# An antibody Fv against a PqqD family protein

A phenylalanine on a target helix, met by a cluster of antibody aromatic rings, was the landmark of this site. The target was a PqqD family protein from Lactobacillales, possibly a single domain of it. All structures here were modelled, so every effect on binding is a prediction rather than a measurement.

Target sequence: MFELLLDTEFLTFSDQAVLVKEGYIFEINETGEEIIRMIIKGNDIDDIKLYLFEKFNVVDKHELDNDVDNFVEFLLKNELARRVL

Starting Fv: VH: DVQLQESGPSLVKPSQTLSLTCSVTGDTRSSPQWSWIRKFPGNRLEYMGYVFKGFFTFYNPSLKSRISITRDTSKNQYYLDLNSVTTEDTATYYCANPRDGYWGQGTLVTVSA VL: DIVLTQSPATLSVTPGNSVSLSCRASQSVRNYLHWYQQKSHESPRLLIKYASTRLSGIPSRFRGRGRGTRFRLSINSVETEDFGMYFCQQDKSPNPTFGGGTKLEIK

In silico complex, binder last:
């Protein structure tokens, strides 16, 4: 399970989502936005992978799973998110 | 095995846009982060920005509003656009996946009137 | 941004002798510190990742150590192929940065 840190801001505009941490701004694409929203709702990584696989008609599930793992690792490393429980 | 190759002009005039292409070959399925890095005369390296596949893009704040990094997944290509260049943008430009140790050969771009 | 300060700027050495290169960070980068070699007319080559992990194919004479703000790259018994530039690089922060480099040259 994961959660955004309290000082990580998730902001949405009409055509762009961003994460903001300590003055750094990350421009979030559609798939990244879906992952962030699912983390906020309390979904685990396996739920996220299954949802994205089905929603985007992904051909290579292994690549998707690896990309999601690397994205979550990036969030953890940059203290945008943390593990819980 | 992954290989990267930069292509684009070697000479750009001040105030124009510098546009470069990174062509990637090989199995990239495990390589989510693709970066542009430049080396100035005098051996100073600057990380310009990166894309994390279909999730996000990050730009060095020092290049804010001048830089764009985009991709074309069908061609396995990544693009760098740097607007409003000056002679201070003269550098060797690399595309890279630094996490896995993959770098292109670099392309020297000179900005001169 | 995290500033990396490398010293010395130039290091002259006779092949066969050993050297140690320094990299200091303006704030802790934990172990997110990596070392690159760049020879003339070549692309950077990753030698050491996460302060101390050598990449496959890198000779054992290259050794990295350190944590937090102070890091060193050691080269035991320098060979003629080792001359060139050495850079440290951090990716602890979202905006990765490089040190100014150390030039290793023949004495």
């Amino acid at each position: 399970m994961f959660e955004l840190l309290l000082d990580t801001e998730f902001l949405t505009f009409s055509d762009q989502a961003v994460l903001v941490k300590e003055g750094y701004i990350f421009e979030i694409n559609e798939t990244g936005e879906e992952i962030i929203r699912m983390i906020i709702k309390g979904n685990d990584i396996d739920d996220i992978k299954l949802y994205l696989f089905e929603k985007f008609n992904v051909v290579d599930k292994h690549e998707l799973d690896n990309d999601v793992d690397n994205f979550v690792e990036f969030l953890l490393k940059n203290e945008l998110a943390r593990r819980v429980l | 095995d992954v290989q990267l190759q930069e292509s684009g002009p070697s000479l750009v005039k001040p105030s124009q846009t510098l546009s470069l292409t990174c062509s990637v070959t090989g199995d990239t399925r495990s390589s989510p982060q693709w970066s542009w890095i430049r080396k100035f005369p005098g051996n100073r390296l600057e990380y310009m920005g990166y894309v994390f596949k279909g999730f996000f893009t990050f730009y060095n704040p020092s290049l804010k509003s001048r830089i764009s990094i985009t991709r074309d997944t069908s061609k396995n290509q990544y693009y760098l656009d740097l607007n409003s260049v000056t002679t201070e943008d003269t550098a060797t430009y690399y595309c890279a996946n630094p996490r896995d140790g993959y770098w292109g050969q670099g392309t020297l771009v000179t900005v001169s009137a | 941004d995290i500033v990396l300060t490398q010293s010395p700027a130039t290091l002259s050495v006779t092949p066969g002798n050993s050297v140690s290169l320094s990299c200091r960070a303006s704030q802790s980068v934990r172990n997110y510190l990596h070392w690159y070699q760049q020879k003339s007319h070549e692309s950077p080559r990753l030698l050491i990742k996460y302060a101390s992990t050598r990449l496959s194919g890198i000779p054992s004479r290259f050794r990295g150590r350190g944590r937090g703000t102070r890091f060193r790259l050691s080269i035991n018994s320098v060979e003629t192929e080792d001359f060139g530039m050495y850079f440290c690089q951090q990716d602890k922060s979202p905006n990765p940065t490089f040190g100014g480099g150390t030039k290793l040259e023949i004495k």

Heavy- and light-chain residues carry the prefixes H: and L:, and unprefixed residues belong to the target. Numbering runs sequentially along each chain.

That phenylalanine, Phe74, formed a hydrophobic patch with Phe71, Phe26 and Ile28. In the starting model, CDR-H2 covered the patch and made backbone hydrogen bonds to Glu27 and Asn29. CDR-H1 reached toward Asp60, Glu63 and Asn70, while the light chain met Tyr24, Phe26 and Lys77. Each variant was made from the best design so far and compared with it.

## Heavy-chain loops on the helical face

The first variant, H:p.Arg99Leu in CDR-H3, strengthened the modelled interaction. The arginine had only grazed Asn70 and Glu73, and the leucine made no lasting contact with the target. New packing therefore did not explain the gain, though shedding a flexible, poorly paired charge may have helped. The mutation was carried forward.

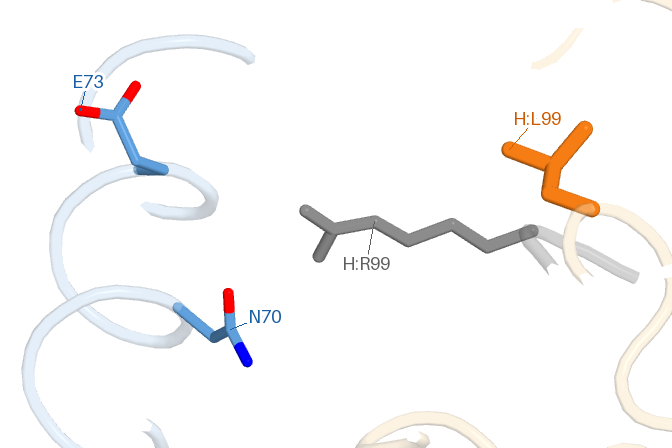
H:p.Arg99Leu near Asn70 and Glu73, with the old side chain in gray, the new one in orange and target residues in blue. Throughout, dashed lines are the polar contacts of just the one model drawn; the description keeps to bonds found in a majority of the models.

With H:p.Phe55Tyr in CDR-H2, the modelled interaction became weaker. The phenylalanine had packed against Thr31, Gly32, Ile35, Asp67 and Phe71. Tyrosine kept the backbone hydrogen bond with Asn29 and added a hydrogen bond to Asp67, but lost Gly32 and Ile35. Elsewhere, H:Phe56 gained Leu75, while H:Arg29 lost its salt bridge with Asp60 and its packing on Glu63, and H:Pro32 left Asn70. Accommodating the hydroxyl probably shifted the fit, and the variant was dropped.

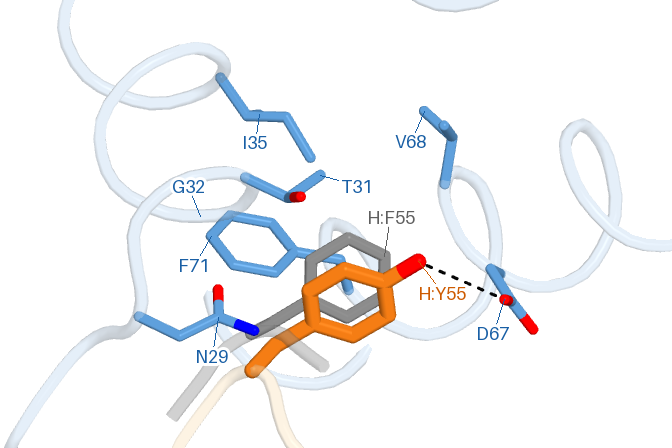
H:p.Phe55Tyr among Asn29, Thr31, Gly32, Ile35, Asp67 and Phe71.

H:p.Phe55Leu, at the same position, left the modelled interaction much weaker. Leucine retained the Asn29 backbone bond but packed only on Thr31 and Phe71. H:Phe52 also lost Phe71, and the salt bridge from H:Lys53 to Glu63 disappeared. A greasy side chain apparently needed the reach and flat shape of the ring to fill this space, so phenylalanine stayed.

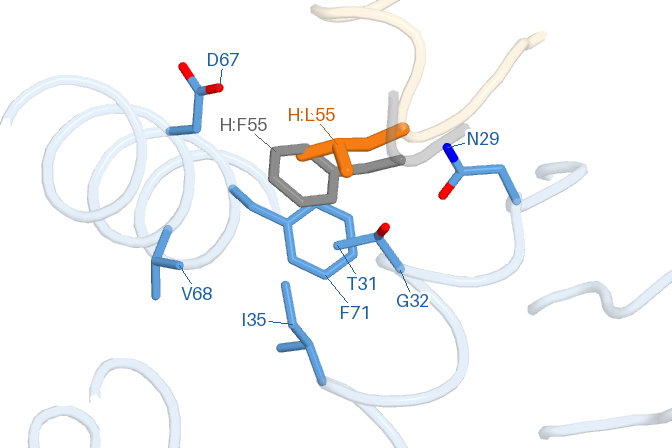
H:p.Phe55Leu with Asn29, Thr31, Gly32, Ile35, Asp67 and Phe71.

## Around the target's strands and loops

L:p.Asn95Arg in CDR-L3 weakened the modelled interaction sharply. The asparagine had rested against Tyr24, whereas the arginine variant could not be placed on the target with confidence. A long, charged side chain may have been hard to fit there, but its contacts remained uncertain. It was set aside.

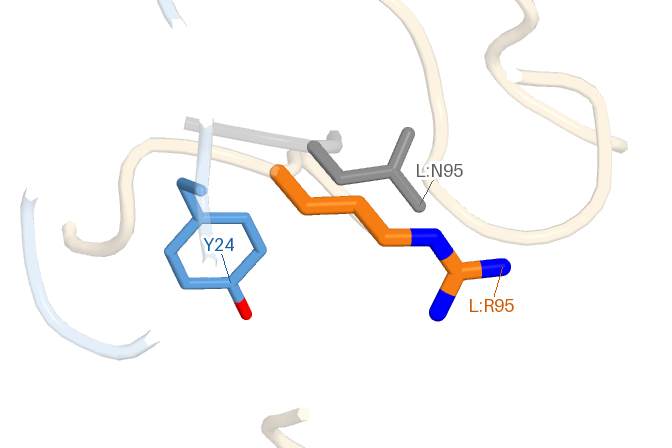
L:p.Asn95Arg beside Tyr24.

The modelled interaction grew stronger with H:p.Gly54Asp in CDR-H2. Glycine had made a backbone hydrogen bond to Asn29, while aspartate merely brushed Asn29, Thr31 and Gly32. These contacts did not account for the improvement. Aspartate is common in tight turns and might have steadied the loop leading into H:Phe55. This variant became the best design so far, with H:Leu99 retained.

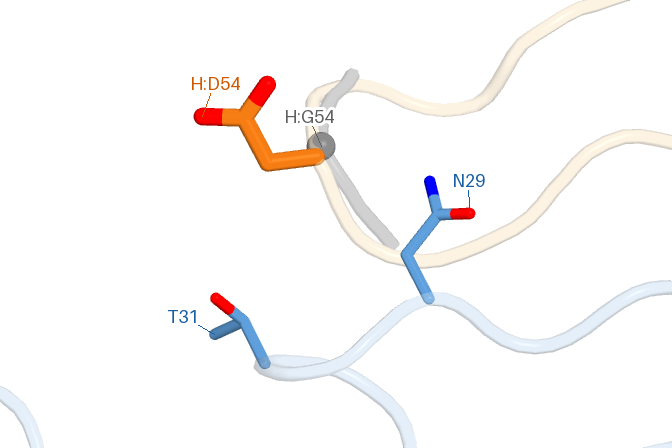
H:p.Gly54Asp next to Asn29 and Thr31.

Back in CDR-L3, L:p.Pro94Arg made the modelled interaction far weaker. Proline had nestled against Tyr24, Phe26 and Asn78. With arginine the model gave no reliable binding arrangement, so the reason was uncertain. Losing a compact ring that restrains the backbone was one plausible cause, and the mutation was not kept.

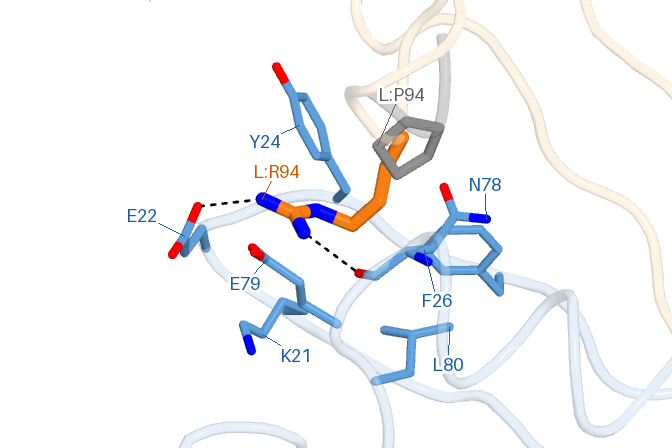
L:p.Pro94Arg with nearby Lys21, Glu22, Tyr24, Phe26 and Asn78.

L:p.Pro94Leu produced a large weakening of the modelled interaction too. Leucine preserved the packing on Tyr24, Phe26 and Asn78 and even reached Lys21, so missing contacts were not the explanation. Proline's value may instead have lain in shaping the loop, which hydrophobic bulk could not replace. It stayed in place.

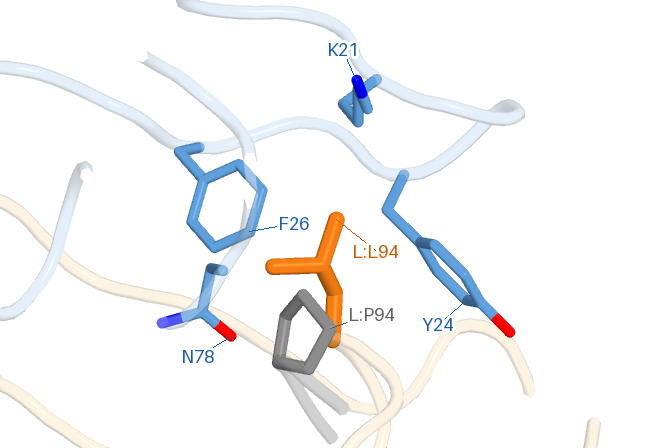
L:p.Pro94Leu against Lys21, Tyr24, Phe26 and Asn78.

After L:p.Lys92Gln, in the same loop, the modelled interaction was essentially unchanged. Lysine had made glancing contact with Lys77, Asn78 and Glu79, and glutamine still skimmed Lys77 and Asn78. Nearby, L:Arg30 gained a hydrogen bond to the Lys77 backbone. The positive charge at this peripheral position seemed to contribute little, and the mutation was not adopted.

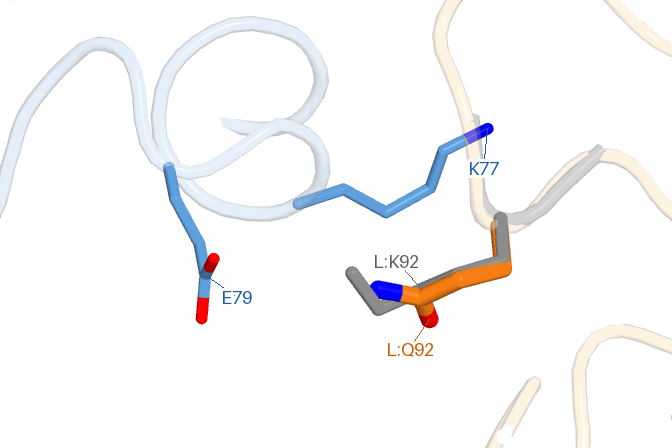
L:p.Lys92Gln near Lys77 and Glu79.

The neighbouring mutation, L:p.Ser93Asp, left the modelled interaction about level. Serine had sat loosely beside Tyr24 and Asn78, whereas aspartate packed on Tyr24 and hydrogen-bonded to it. The new bond may only have repaid the cost of drawing a carboxylate away from water. Serine was retained.

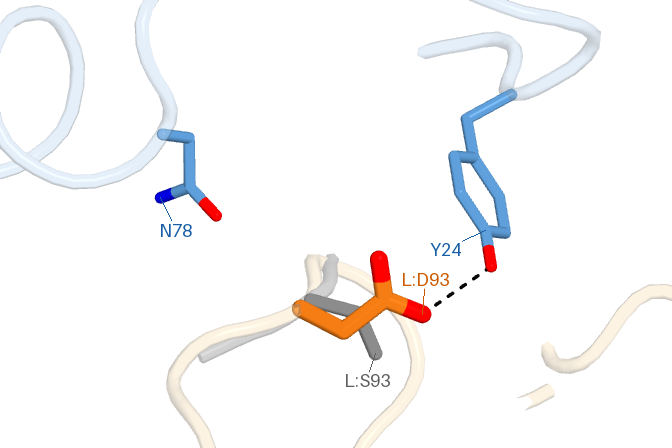
L:p.Ser93Asp beside Tyr24 and Asn78.

## CDR-H2 and the aromatic patch

H:p.Phe56Asn greatly weakened the modelled interaction. The phenylalanine had spanned the patch, touching Phe26 and Ile28 on the strands and Phe71 and Phe74 on the helix. Asparagine lost Phe26 and kept the rest, but offered a small polar amide to nonpolar neighbours. Poorer filling and unsatisfied hydrogen-bonding groups probably both contributed, and the variant was discarded.

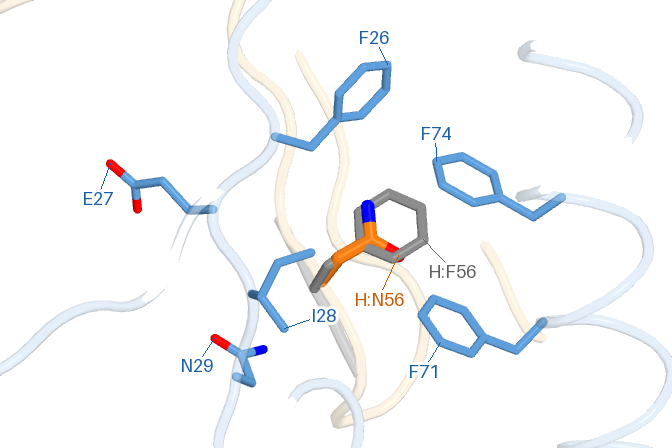
H:p.Phe56Asn among Phe26, Ile28, Phe71 and Phe74.

The modelled interaction fell steeply with H:p.Phe52Leu. The original ring had lain across Asn70, Phe71 and Phe74. Leucine still touched the phenylalanines but no longer reached Asn70, suggesting that a branched aliphatic group covered this stretch of helix less well than a broad aromatic face. The best design so far was unchanged.

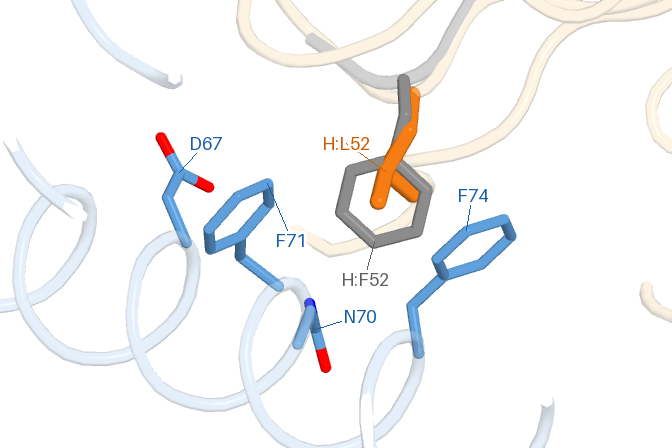
H:p.Phe52Leu facing Asn70, Phe71 and Phe74.

H:p.Phe55Thr gave a much weaker modelled interaction. Threonine held the backbone bond with Asn29 and packed on Thr31, Gly32 and Phe71, but fell short of Ile35 and Asp67. It was not kept. Tyrosine, leucine and threonine had all preserved the backbone bond and all lost Ile35, which pointed to side-chain fit as the deciding feature here.

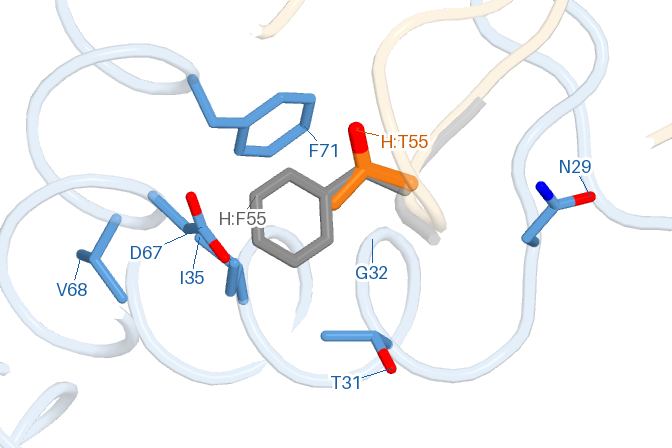
H:p.Phe55Thr with Asn29, Thr31, Gly32, Ile35, Asp67 and Phe71.

Under H:p.Phe52Tyr, the modelled interaction weakened. Tyrosine kept Asn70 but lost the packing on Phe71 and Phe74, and H:Pro32 also came away from Asn70. The hydroxyl probably kept the ring from settling into the hydrophobic patch. Taken with the leucine variant, this suggested a need for both ring shape and a nonpolar tip, so phenylalanine remained.

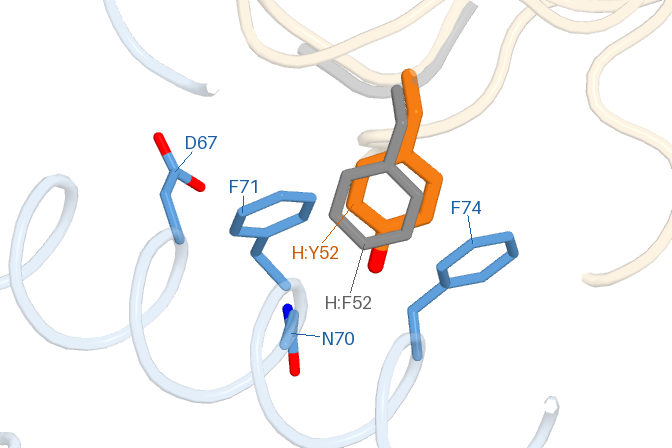
H:p.Phe52Tyr facing Asn70, Phe71 and Phe74.

## The flanking loops, CDR-L3 and CDR-H1

L:p.Lys92Arg made no appreciable difference to the modelled interaction. Where lysine had only skirted the target, arginine formed a salt bridge with Glu79 and a hydrogen bond to the Lys77 backbone. Water likely competed well for these groups at the rim, which would also fit the neutral result with glutamine. Lysine was left in place.

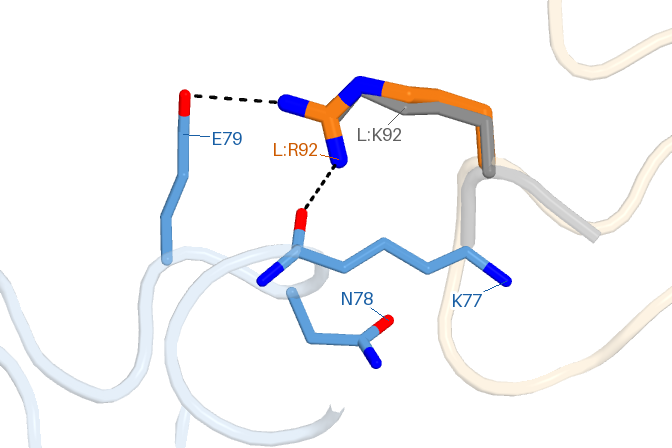
L:p.Lys92Arg near Lys77, Asn78 and Glu79.

With L:p.Pro94Glu, the modelled interaction was far weaker. Glutamate maintained the packing on Tyr24, Phe26 and Asn78, but brought its negative charge close to Glu22. Repulsion may have added to the loss, although it could not explain the arginine and leucine results. The shared loss of proline's rigid ring was the simpler inference, and the variant was dropped.

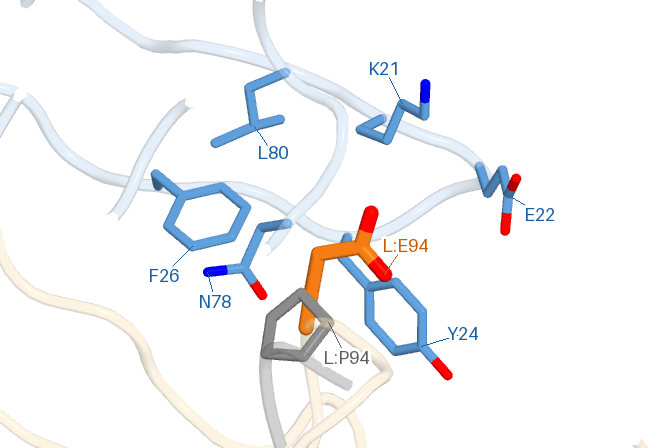
L:p.Pro94Glu with Glu22, Tyr24, Phe26 and Asn78.

H:p.Pro32Val in CDR-H1 yielded a stronger modelled interaction. Proline had packed on Asn70 alone, while valine kept that contact and extended to Asp67, about a helical turn away. Its short, branched side chain seemed to fit the helix surface more fully, and the mutation was carried forward.

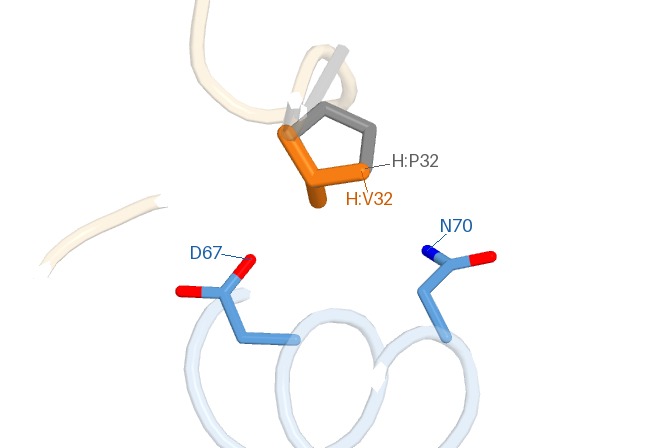
H:p.Pro32Val against Asp67 and Asn70.

## The interface as a whole

The best design overall combined H:p.Arg99Leu, H:p.Gly54Asp and H:p.Pro32Val with the original light chain. Its modelled interaction was far stronger than that of the starting Fv, and its interface was predicted with confidence.

Final Fv: VH: DVQLQESGPSLVKPSQTLSLTCSVTGDTRSSVQWSWIRKFPGNRLEYMGYVFKDFFTFYNPSLKSRISITRDTSKNQYYLDLNSVTTEDTATYYCANPLDGYWGQGTLVTVSA VL: DIVLTQSPATLSVTPGNSVSLSCRASQSVRNYLHWYQQKSHESPRLLIKYASTRLSGIPSRFRGRGRGTRFRLSINSVETEDFGMYFCQQDKSPNPTFGGGTKLEIK

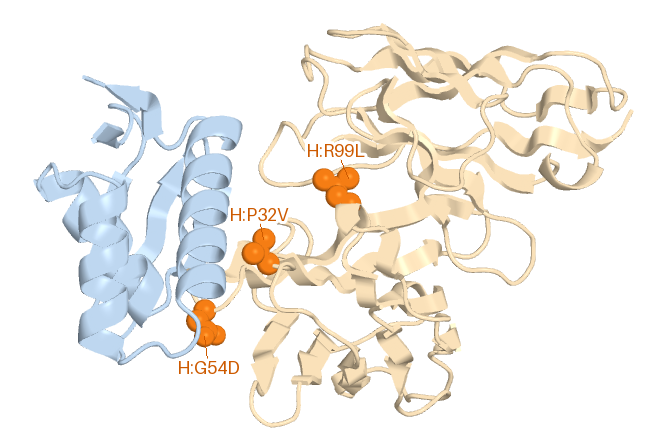
The whole final complex, with the target in pale blue, the binder in pale orange and side chains that differ from the start as orange spheres.

The predictions favored a core of phenylalanines in CDR-H2: H:Phe52 across Asn70, Phe71 and Phe74, H:Phe55 reaching Ile35, and H:Phe56 bridging strand and helix. H:Tyr50 and H:Phe58 extended the aromatic cover, and the backbones of H:Phe55 and H:Thr57 bonded to Asn29 and Glu27. Salt bridges ran from H:Arg29 to Asp60, from H:Lys53 to Glu63 and Asp67, and from L:Asp91 to Lys77, though no variant mutated those residues.

Around that core, the models preferred valine at H:32, aspartate at H:54 and leucine at H:99, with proline at L:94 and asparagine at L:95 beside Tyr24. Extra polar contacts from L:92 or L:93 brought no predicted benefit. The changes to avoid, by these predictions, were shrinking the core phenylalanines, adding a hydroxyl at H:52 or H:55, replacing L:Pro94, and placing arginine at L:95.